# Redesigning a minibinder against a DUF4177 protein

The binder covered one face of a β-sheet, plus a neighbouring loop, on a DUF4177 domain-containing protein from Chloroflexota. That surface had a largely hydrophobic middle, with polar and charged groups around the rim. Nothing here was measured: the structures and all effects on binding were computed.

Target sequence: MEQRPPTITRWEYLVMEASINYGGSKFTLNGELNNQLKNAALPAVLNQLGAVGWEMISAQPVNANITLYTFKRPTRAPLQNLQKNTDSAGQ

Starting binder, 69 residues: SNEPRKEELKANHLEVVAQLKRLRRYLREELGDEEGAEVVQRAIENTYRRRDAELRELDEEDAAAEAAQ

Predicted structure:
């Protein structure tokens, strides 16, 4: 008898700090600076995250230059989280 | 001297961490989502580590500028 674990839809979360000023843009993902996103346009970053399933659920200004974005997406179980290539999935 | 930049960095850090703590509380207490709260906890820890590294970089810049004089 073959038995698969039950499939449960759960949410996973991503927090992005976007720092944008006259010197360029920097982005962190879950607190870690992402050098591949350095100087990217904010809409392009949001589109890359959306391409791998991230839906924005809040945007919270910290100050004139810094905004915290929170995203969620369903986790596909039982195939497990496919990986941690959130940034690499788009390019 | 990078003292004004260090003060701005510290102030930005405090507000970022404060907002992350509110999100962690919301996930844990309003949604009962311990896994989500753990992700935010990691983001808080990473933010502290990054702040410390950035402060060190500013101090290294000041030291290099002093040595060049």
């Amino acid at each position: 008898m073959e038995q698969r674990p039950p499939t449960i839809t759960r949410w996973e979360y991503l927090v992005m700090e976007a720092s944008i000023n006259y010197g360029g843009s920097k982005f962190t993902l879950n607190g870690e600076l992402n050098n591949q996103l350095k100087n990217a346009a904010l809409p392009a970053v949001l589109n890359q995250l959306g391409a791998v399933g991230w839906e924005m659920i809040s945007a919270q200004p910290v100050n004139a230059n810094i905004t915290l974005y929170t995203f969620k997406r369903p986790t596909r179980a039982p195939l497990q989280n496919l990986q941690k290539n959130t940034d690499s999935a788009g390019q | 001297s990078n003292e004004p930049r260090k003060e701005e960095l510290k102030a930005n850090h405090l507000e970022v961490v404060a907002q992350l703590k509110r999100l962690r509380r919301y996930l844990r207490e309003e949604l009962g989502d311990e896994e989500g709260a753990e992700v935010v906890q990691r983001a808080i820890e990473n933010t502290y580590r990054r702040r410390d590294a950035e402060l060190r970089e500013l101090d290294e810049e000041d030291a290099a500028a002093e040595a060049a004089q």

The binder's first helix lay across the target's Val15, Val62, Ile66, Leu68 and Thr70. Its second helix ran past the target's loop at Asn30, Gly31 and Glu32. Each candidate below was made from the working design, meaning the best one up to that point, and compared with it. All swaps were in the binder.

## 1. Leucine 20 to phenylalanine

Swapping leucine 20 to phenylalanine gave a weaker predicted binder than the starting design. Leu20, on the first helix, rested against the target's Val15 and Leu68. Phenylalanine reached the same residues, but the binder's Val16 came away from the target's Val62. The bulkier, rigid ring probably fitted less well and disturbed the packing nearby. Leucine stayed.

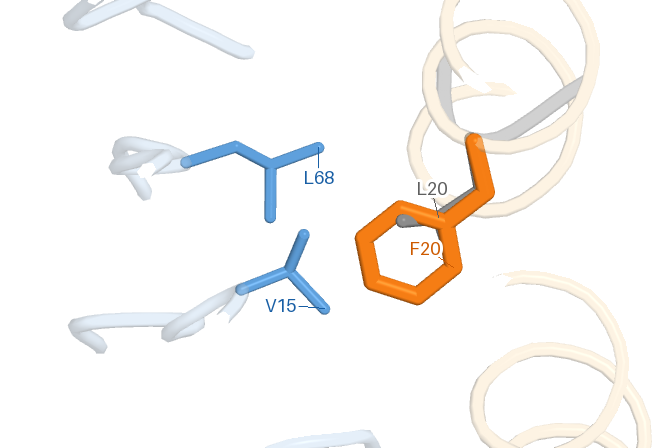
Leucine 20 to phenylalanine beside the target's Val15 and Leu68, with the old side chain gray, the new one orange and target residues blue. Throughout, dashed lines are the polar contacts of just the one model drawn; the discussion ignores those that don't recur across predictions.

## 2. Arginine 42 to phenylalanine

With arginine 42 changed to phenylalanine, the modelled complex appeared less stable. Arg42, on the second helix, only grazed the target's Asn30, and the ring merely brushed Asn30 and Glu32. The binder's Asp33 gained packing against the target's Tyr13, but its Asn46 lost a hydrogen bond to the target's Glu32. A hydrophobic ring may have suited this polar edge poorly, and the swap was dropped.

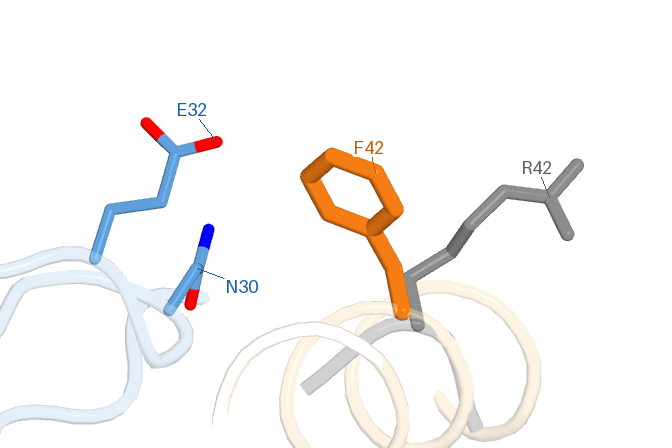
Arginine 42 to phenylalanine, with the target's Asn30 and Glu32.

## 3. Glutamine 19 to arginine

Checked in silico, glutamine 19 to arginine looked like an upgrade. Gln19, on the first helix, hydrogen-bonded to the backbone of the target's Pro61 and leaned on Leu68. Arginine kept both interactions and also lay against the target's Gln60 and Val62, although the binder's Val16 lost contact with the target's Glu17. The longer side chain probably helped by covering more of the sheet while still offering the backbone a hydrogen bond donor. Arg19 joined the working design.

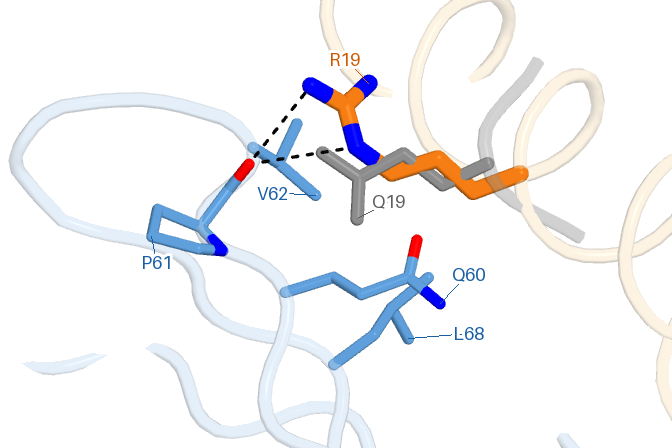
Glutamine 19 to arginine, with the target's Gln60, Pro61, Val62 and Leu68.

## 4. Valine 39 to threonine

Changing valine 39 to threonine, on the second helix, was predicted to favor binding. Both side chains only skimmed the target's Tyr13 and Asn30, so the contacts did not explain the gain. Threonine has nearly the shape of valine with a hydroxyl in place of a methyl, which may have suited those polar neighbours. Thr39 was carried forward.

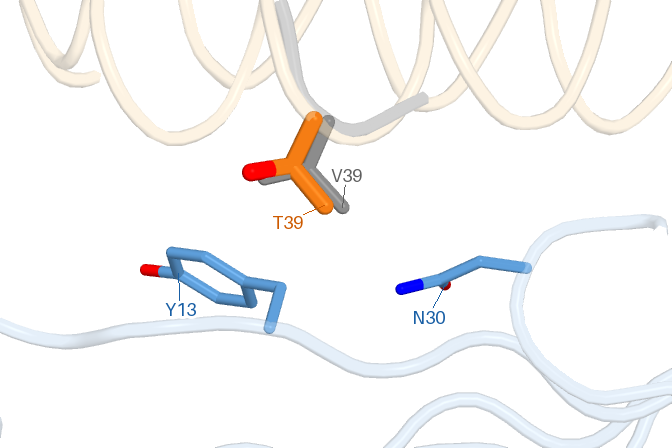
Valine 39 to threonine, near the target's Tyr13 and Asn30.

## 5. Asparagine 12 to arginine

Adding the swap of asparagine 12 to arginine was expected to make binding weaker. Asn12, early in the first helix, hydrogen-bonded to the target's Asn63 and sat against Ile66. Arginine retained the Ile66 contact but lost the bond. It has donors to spare, but its length probably put them in the wrong place for a partner that a short amide could reach. The working design kept Asn12.

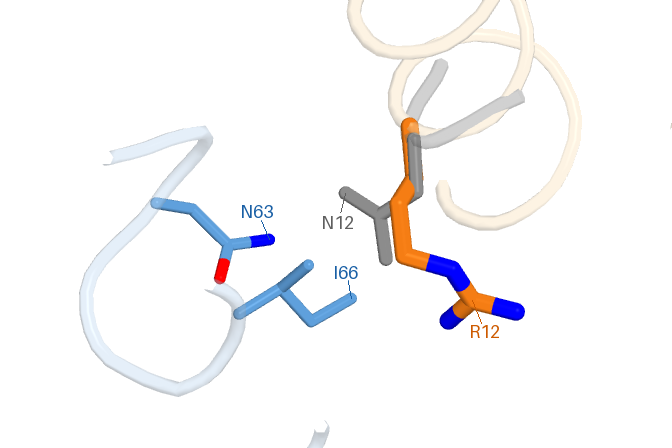
Asparagine 12 to arginine, with the target's Asn63 and Ile66.

## 6. Leucine 23 to methionine

The candidate with leucine 23 changed to methionine was predicted to bind about as well as the working design. Either residue packed against the target's Thr70 from the first helix, as one might expect of similarly sized hydrophobic side chains. Elsewhere, the binder's Asp33 settled against the target's Tyr13 while its Arg19 left the target's Leu68, possibly an even trade. The swap was not adopted from this candidate.

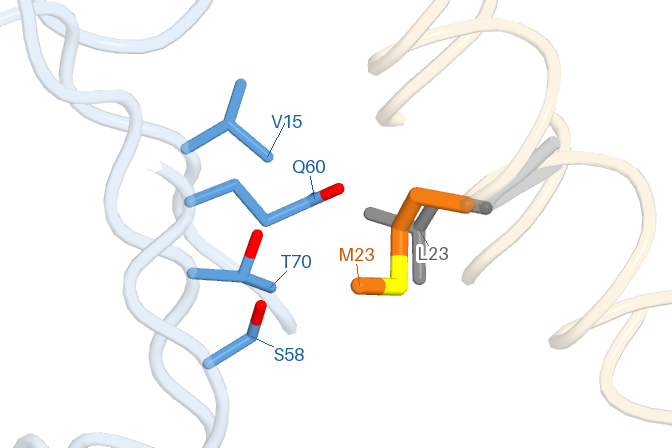
Leucine 23 to methionine, with the target's Val15, Ser58, Gln60 and Thr70.

## 7. Alanine 43 to leucine

Carrying alanine 43 to leucine, the complex appeared far less stable in the prediction. Ala43, on the second helix, sat against the target's Asn30. Leucine also reached the target's Val15, and the binder's Val16 gained contact with the target's Leu68. However, the binder's Leu20 came off that same Leu68, and its Arg50 lost both a salt bridge to the target's Glu17 and packing against Thr28.

The larger side chain probably acted as a wedge where the helix needed to lie close, so a local gain in contact cost interactions farther away. Alanine stayed.

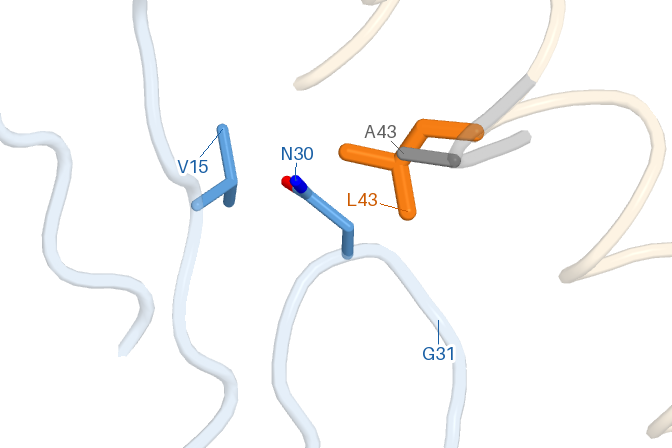
Alanine 43 to leucine, with the target's Val15, Asn30 and Gly31.

## 8. Asparagine 12 to valine, leucine 20 to glutamate, glutamate 35 to alanine

Checked together in silico, asparagine 12 to valine, leucine 20 to glutamate and glutamate 35 to alanine looked like a downgrade. Val12 still touched the target's Ile66 but could not hydrogen-bond to Asn63. Glu20 brought a charge to the target's hydrophobic Val15 and Leu68 and hardly engaged them. On the second helix, Ala35 gave up the salt bridge that Glu35 had made with the target's Arg10. Any of these could have hurt, and their shares could not be separated. None was kept.

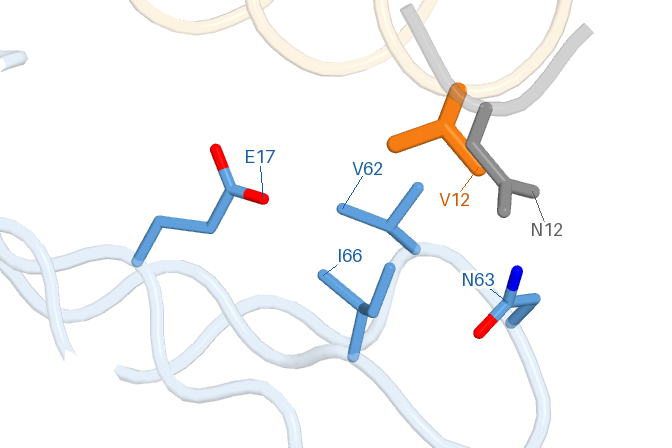
Asparagine 12 to valine, with the target's Glu17, Val62, Asn63 and Ile66.

## 9. Glutamate 38 to arginine

Changing glutamate 38 to arginine had an essentially neutral influence on predicted binding. Neither residue made lasting contact with the target from this spot on the second helix, which was probably why even a charge reversal mattered so little. Glu38 remained.

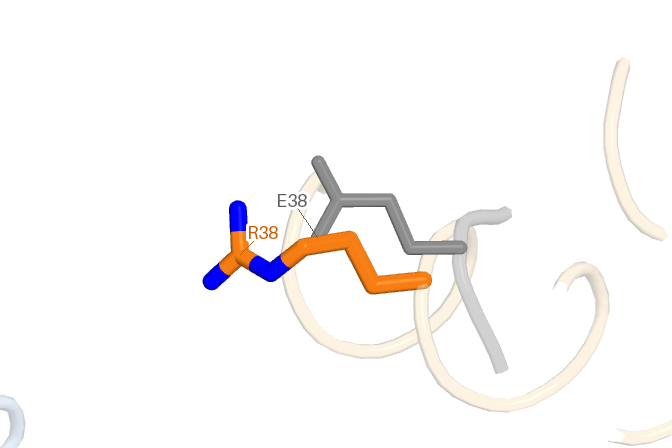
Glutamate 38 to arginine, with no target residue close enough to be drawn.

## 10. Leucine 31 to valine

Adding leucine 31 to valine was expected to leave binding much the same. Leu31, at the end of the first helix, only brushed the target's Tyr13, and the shorter valine lost even that. So faint a contact apparently contributed little. The working design was left as it was.

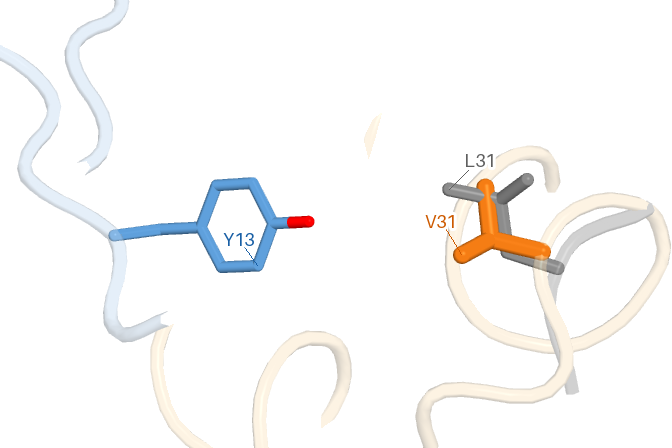
Leucine 31 to valine, near the target's Tyr13.

## 11. Arginine 42 to lysine

Swapping arginine 42 to lysine gave a roughly equal binder in the prediction. Lysine grazed the target's Asn30 just as arginine had. Taken with the phenylalanine result, this suggested that a flexible, positively charged side chain suited this edge, with no particular need for arginine's guanidinium group. With nothing gained, Arg42 stayed.

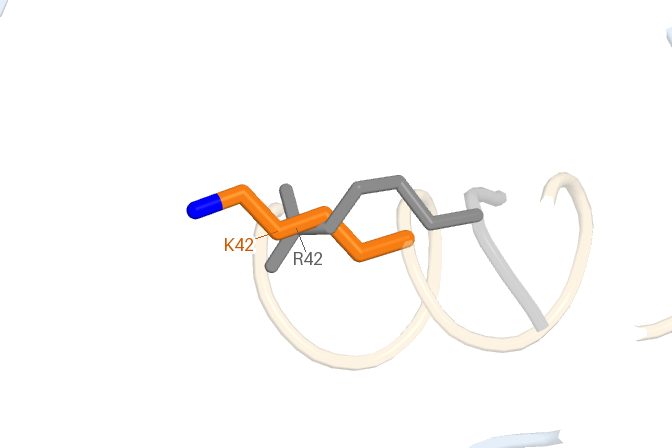
Arginine 42 to lysine, with no target residue near enough to be shown.

## 12. Leucine 20 to glutamine

With leucine 20 changed to glutamine, the computed complex appeared less stable. Leucine had nestled against the target's Val15 and Leu68, whereas glutamine made only a glancing contact with Leu68. A polar amide was probably a poor partner for that greasy patch. Since phenylalanine had also fared worse, the position seemed to need the right shape as well as hydrophobicity. Leu20 was retained.

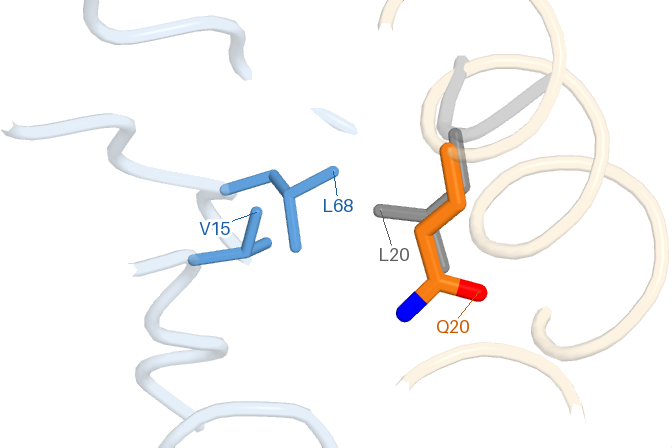
Leucine 20 to glutamine, with the target's Val15 and Leu68.

## 13. Valine 16 to isoleucine, asparagine 46 to glutamate, threonine 47 to alanine

In silico, valine 16 to isoleucine, asparagine 46 to glutamate and threonine 47 to alanine together looked like a large downgrade. Ile16 kept valine's contact with the target's Val62 and added one with Glu17. Position 47 scarcely met the target's Gly31 before or after.

The biggest change was on the second helix, where Asn46 had hydrogen-bonded to the target's Asn30 backbone and to Glu32. Glu46 lost those bonds and packed only against Gly31. A carboxylate cannot donate hydrogen bonds and could have repelled the target's Glu32, making this the likeliest cause, though it was not tested alone. The set was discarded.

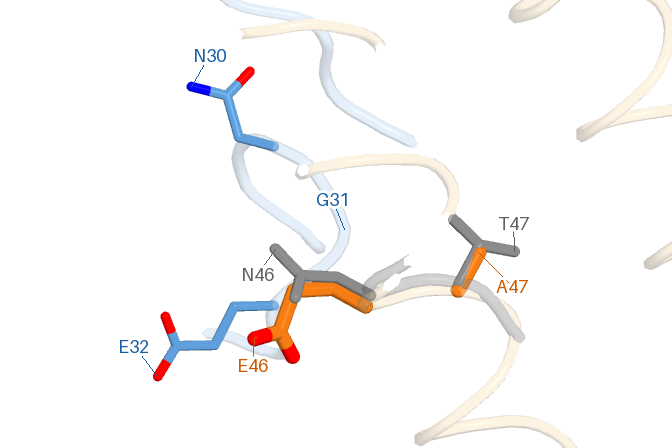
Asparagine 46 to glutamate and threonine 47 to alanine, with the target's Asn30, Gly31 and Glu32.

## 14. Leucine 23 to asparagine

Changing leucine 23 to asparagine was predicted to disfavor binding. Asparagine formed a hydrogen bond to the target's Gln60 but gave up leucine's packing against Thr70, and the binder's Leu20 lost contact with the target's Val15. The new bond apparently did not repay the lost packing, which fitted with hydrophobic methionine having been tolerated here. The swap was dropped.

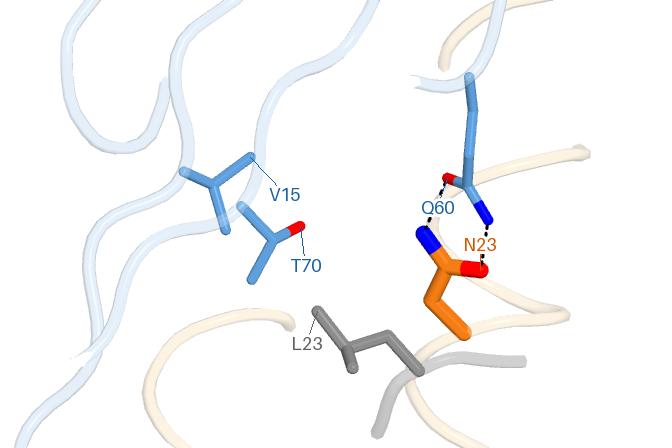
Leucine 23 to asparagine, with the target's Val15, Gln60 and Thr70.

## 15. Proline 4 to glutamate, leucine 31 to lysine, asparagine 46 to arginine

Adding proline 4 to glutamate, leucine 31 to lysine and asparagine 46 to arginine was expected to weaken binding. Position 4, at the start of the first helix, stayed clear of the target, and Lys31 lost leucine's faint touch on the target's Tyr13. Arg46 preserved the bond to the target's Asn30 backbone and the packing on Gly31 and Glu32. Despite its complementary charge, it lost the hydrogen bond to Glu32. That may have mattered, but the other swaps could also have contributed. None went forward.

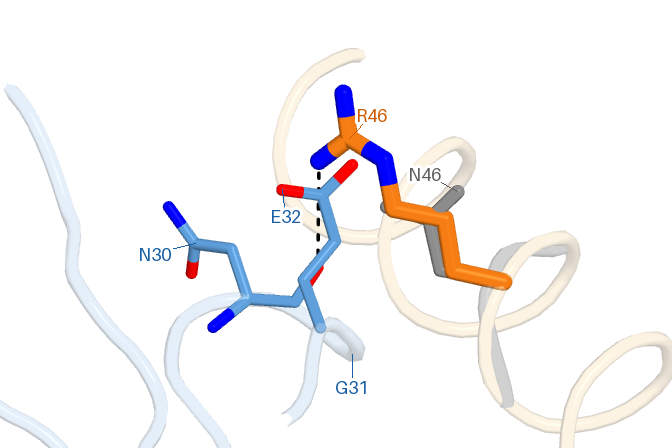
Asparagine 46 to arginine, with the target's Asn30, Gly31 and Glu32.

## 16. Leucine 23 to methionine, leucine 31 to valine, tyrosine 48 to aspartate

Combining leucine 23 to methionine, leucine 31 to valine and tyrosine 48 to aspartate gave a stronger predicted binder. Met23 held leucine's place against the target's Thr70, Val31 lightly touched Tyr13, and position 48, on the second helix, made no stable target contact with either residue. The binder's Val16 and Asp33 gained packing against the target's Glu17 and Tyr13 respectively, while its Arg19 left the target's Leu68.

Met23 and Val31 had each been neutral alone, so the gain could have come from Asp48 or from the combination. The contacts did not settle which. All three entered the working design.

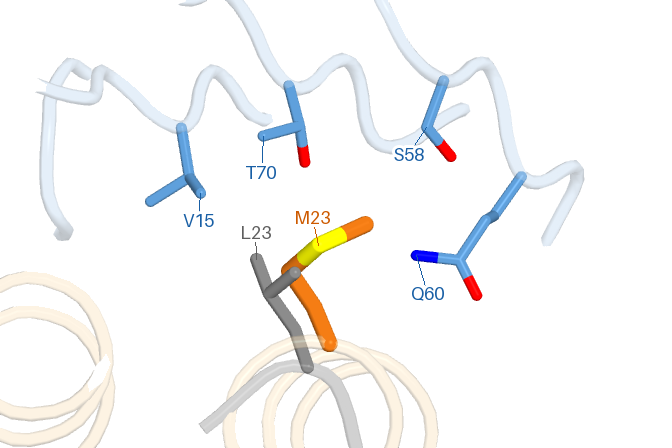
Leucine 23 to methionine, amid the target's Val15, Ser58, Gln60 and Thr70.

## 17. Valine 16 to isoleucine, leucine 20 to phenylalanine, arginine 50 to glutamine

Carrying valine 16 to isoleucine, leucine 20 to phenylalanine and arginine 50 to glutamine, the modelled complex appeared far less stable. Ile16 kept the target's Glu17 and Leu68 but lost Val62, while Phe20 still met Val15 and Leu68. On the second helix, Arg50 had formed a salt bridge with the target's Glu17, lain against Thr28 and hydrogen-bonded to the Gly31 backbone. The shorter, neutral Gln50 only skimmed the target's Gly31 and Leu33.

The binder's Asp33 also let go of the target's Tyr13. Its Arg19 traded the target's Gln60 for Leu68, and its Met23 reached the target's Val15. Losing Arg50 was probably costly, but Phe20 had already fared worse alone, so no single swap could be blamed. All were rejected.

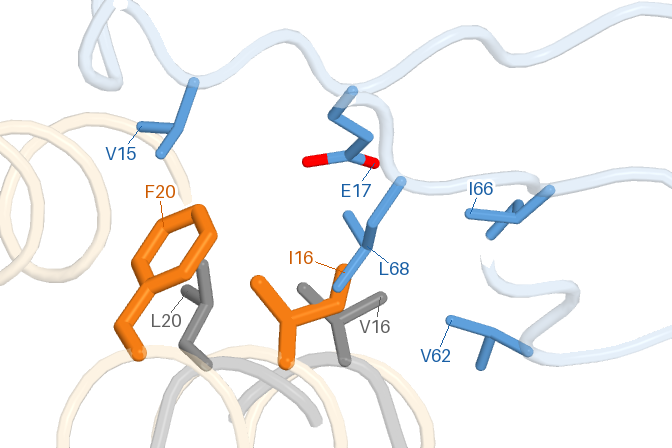
Valine 16 to isoleucine and leucine 20 to phenylalanine, with the target's Val15, Glu17, Val62, Ile66 and Leu68.

## The final design and what this target wants

The best design was candidate 16, which carried Arg19, Met23, Val31, Thr39 and Asp48. It was predicted to bind far better than the starting design, and its interface was modelled with confidence.

Final sequence: SNEPRKEELKANHLEVVARLKRMRRYLREEVGDEEGAETVQRAIENTDRRRDAELRELDEEDAAAEAAQ

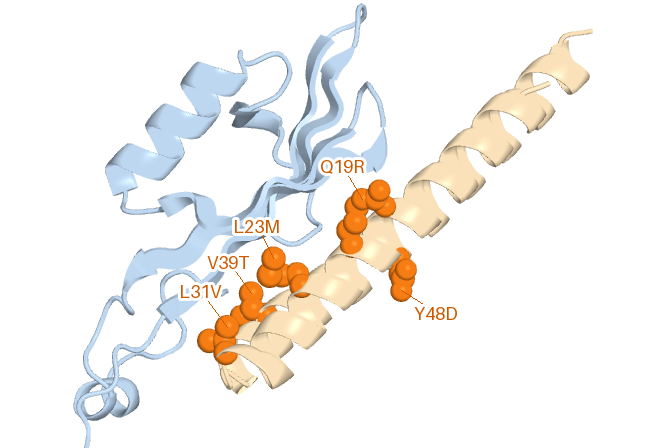
The whole final complex, with the target pale blue, the binder pale orange and side chains that differ from the start as orange spheres.

Over the sheet, the predictions favored medium-sized hydrophobic side chains on the binder: Leu20 on the target's Val15 and Leu68, and leucine or methionine at position 23 on Thr70. Valine at position 16 completed this patch, though it was never varied alone. Arginine was preferred to glutamine at position 19, where it lay along the target's Gln60 to Val62 and bonded to the backbone.

Around the rim, they favored keeping well-placed polar partners: the binder's Asn12 for the target's Asn63, Asp33 for Tyr13, Glu35 for Arg10, Asn46 for the Asn30 to Glu32 loop, and Arg50 for Glu17. Of these, only Asn12 was tested by a single swap. On the second helix, they also favored threonine over valine at position 39, arginine or lysine at 42, and a small residue at 43.

The predictions argued against extra bulk at binder positions 20 and 43, polar side chains at 20 and 23, an aromatic ring at 42, and swaps that gave up the rim's hydrogen bonds or salt bridges.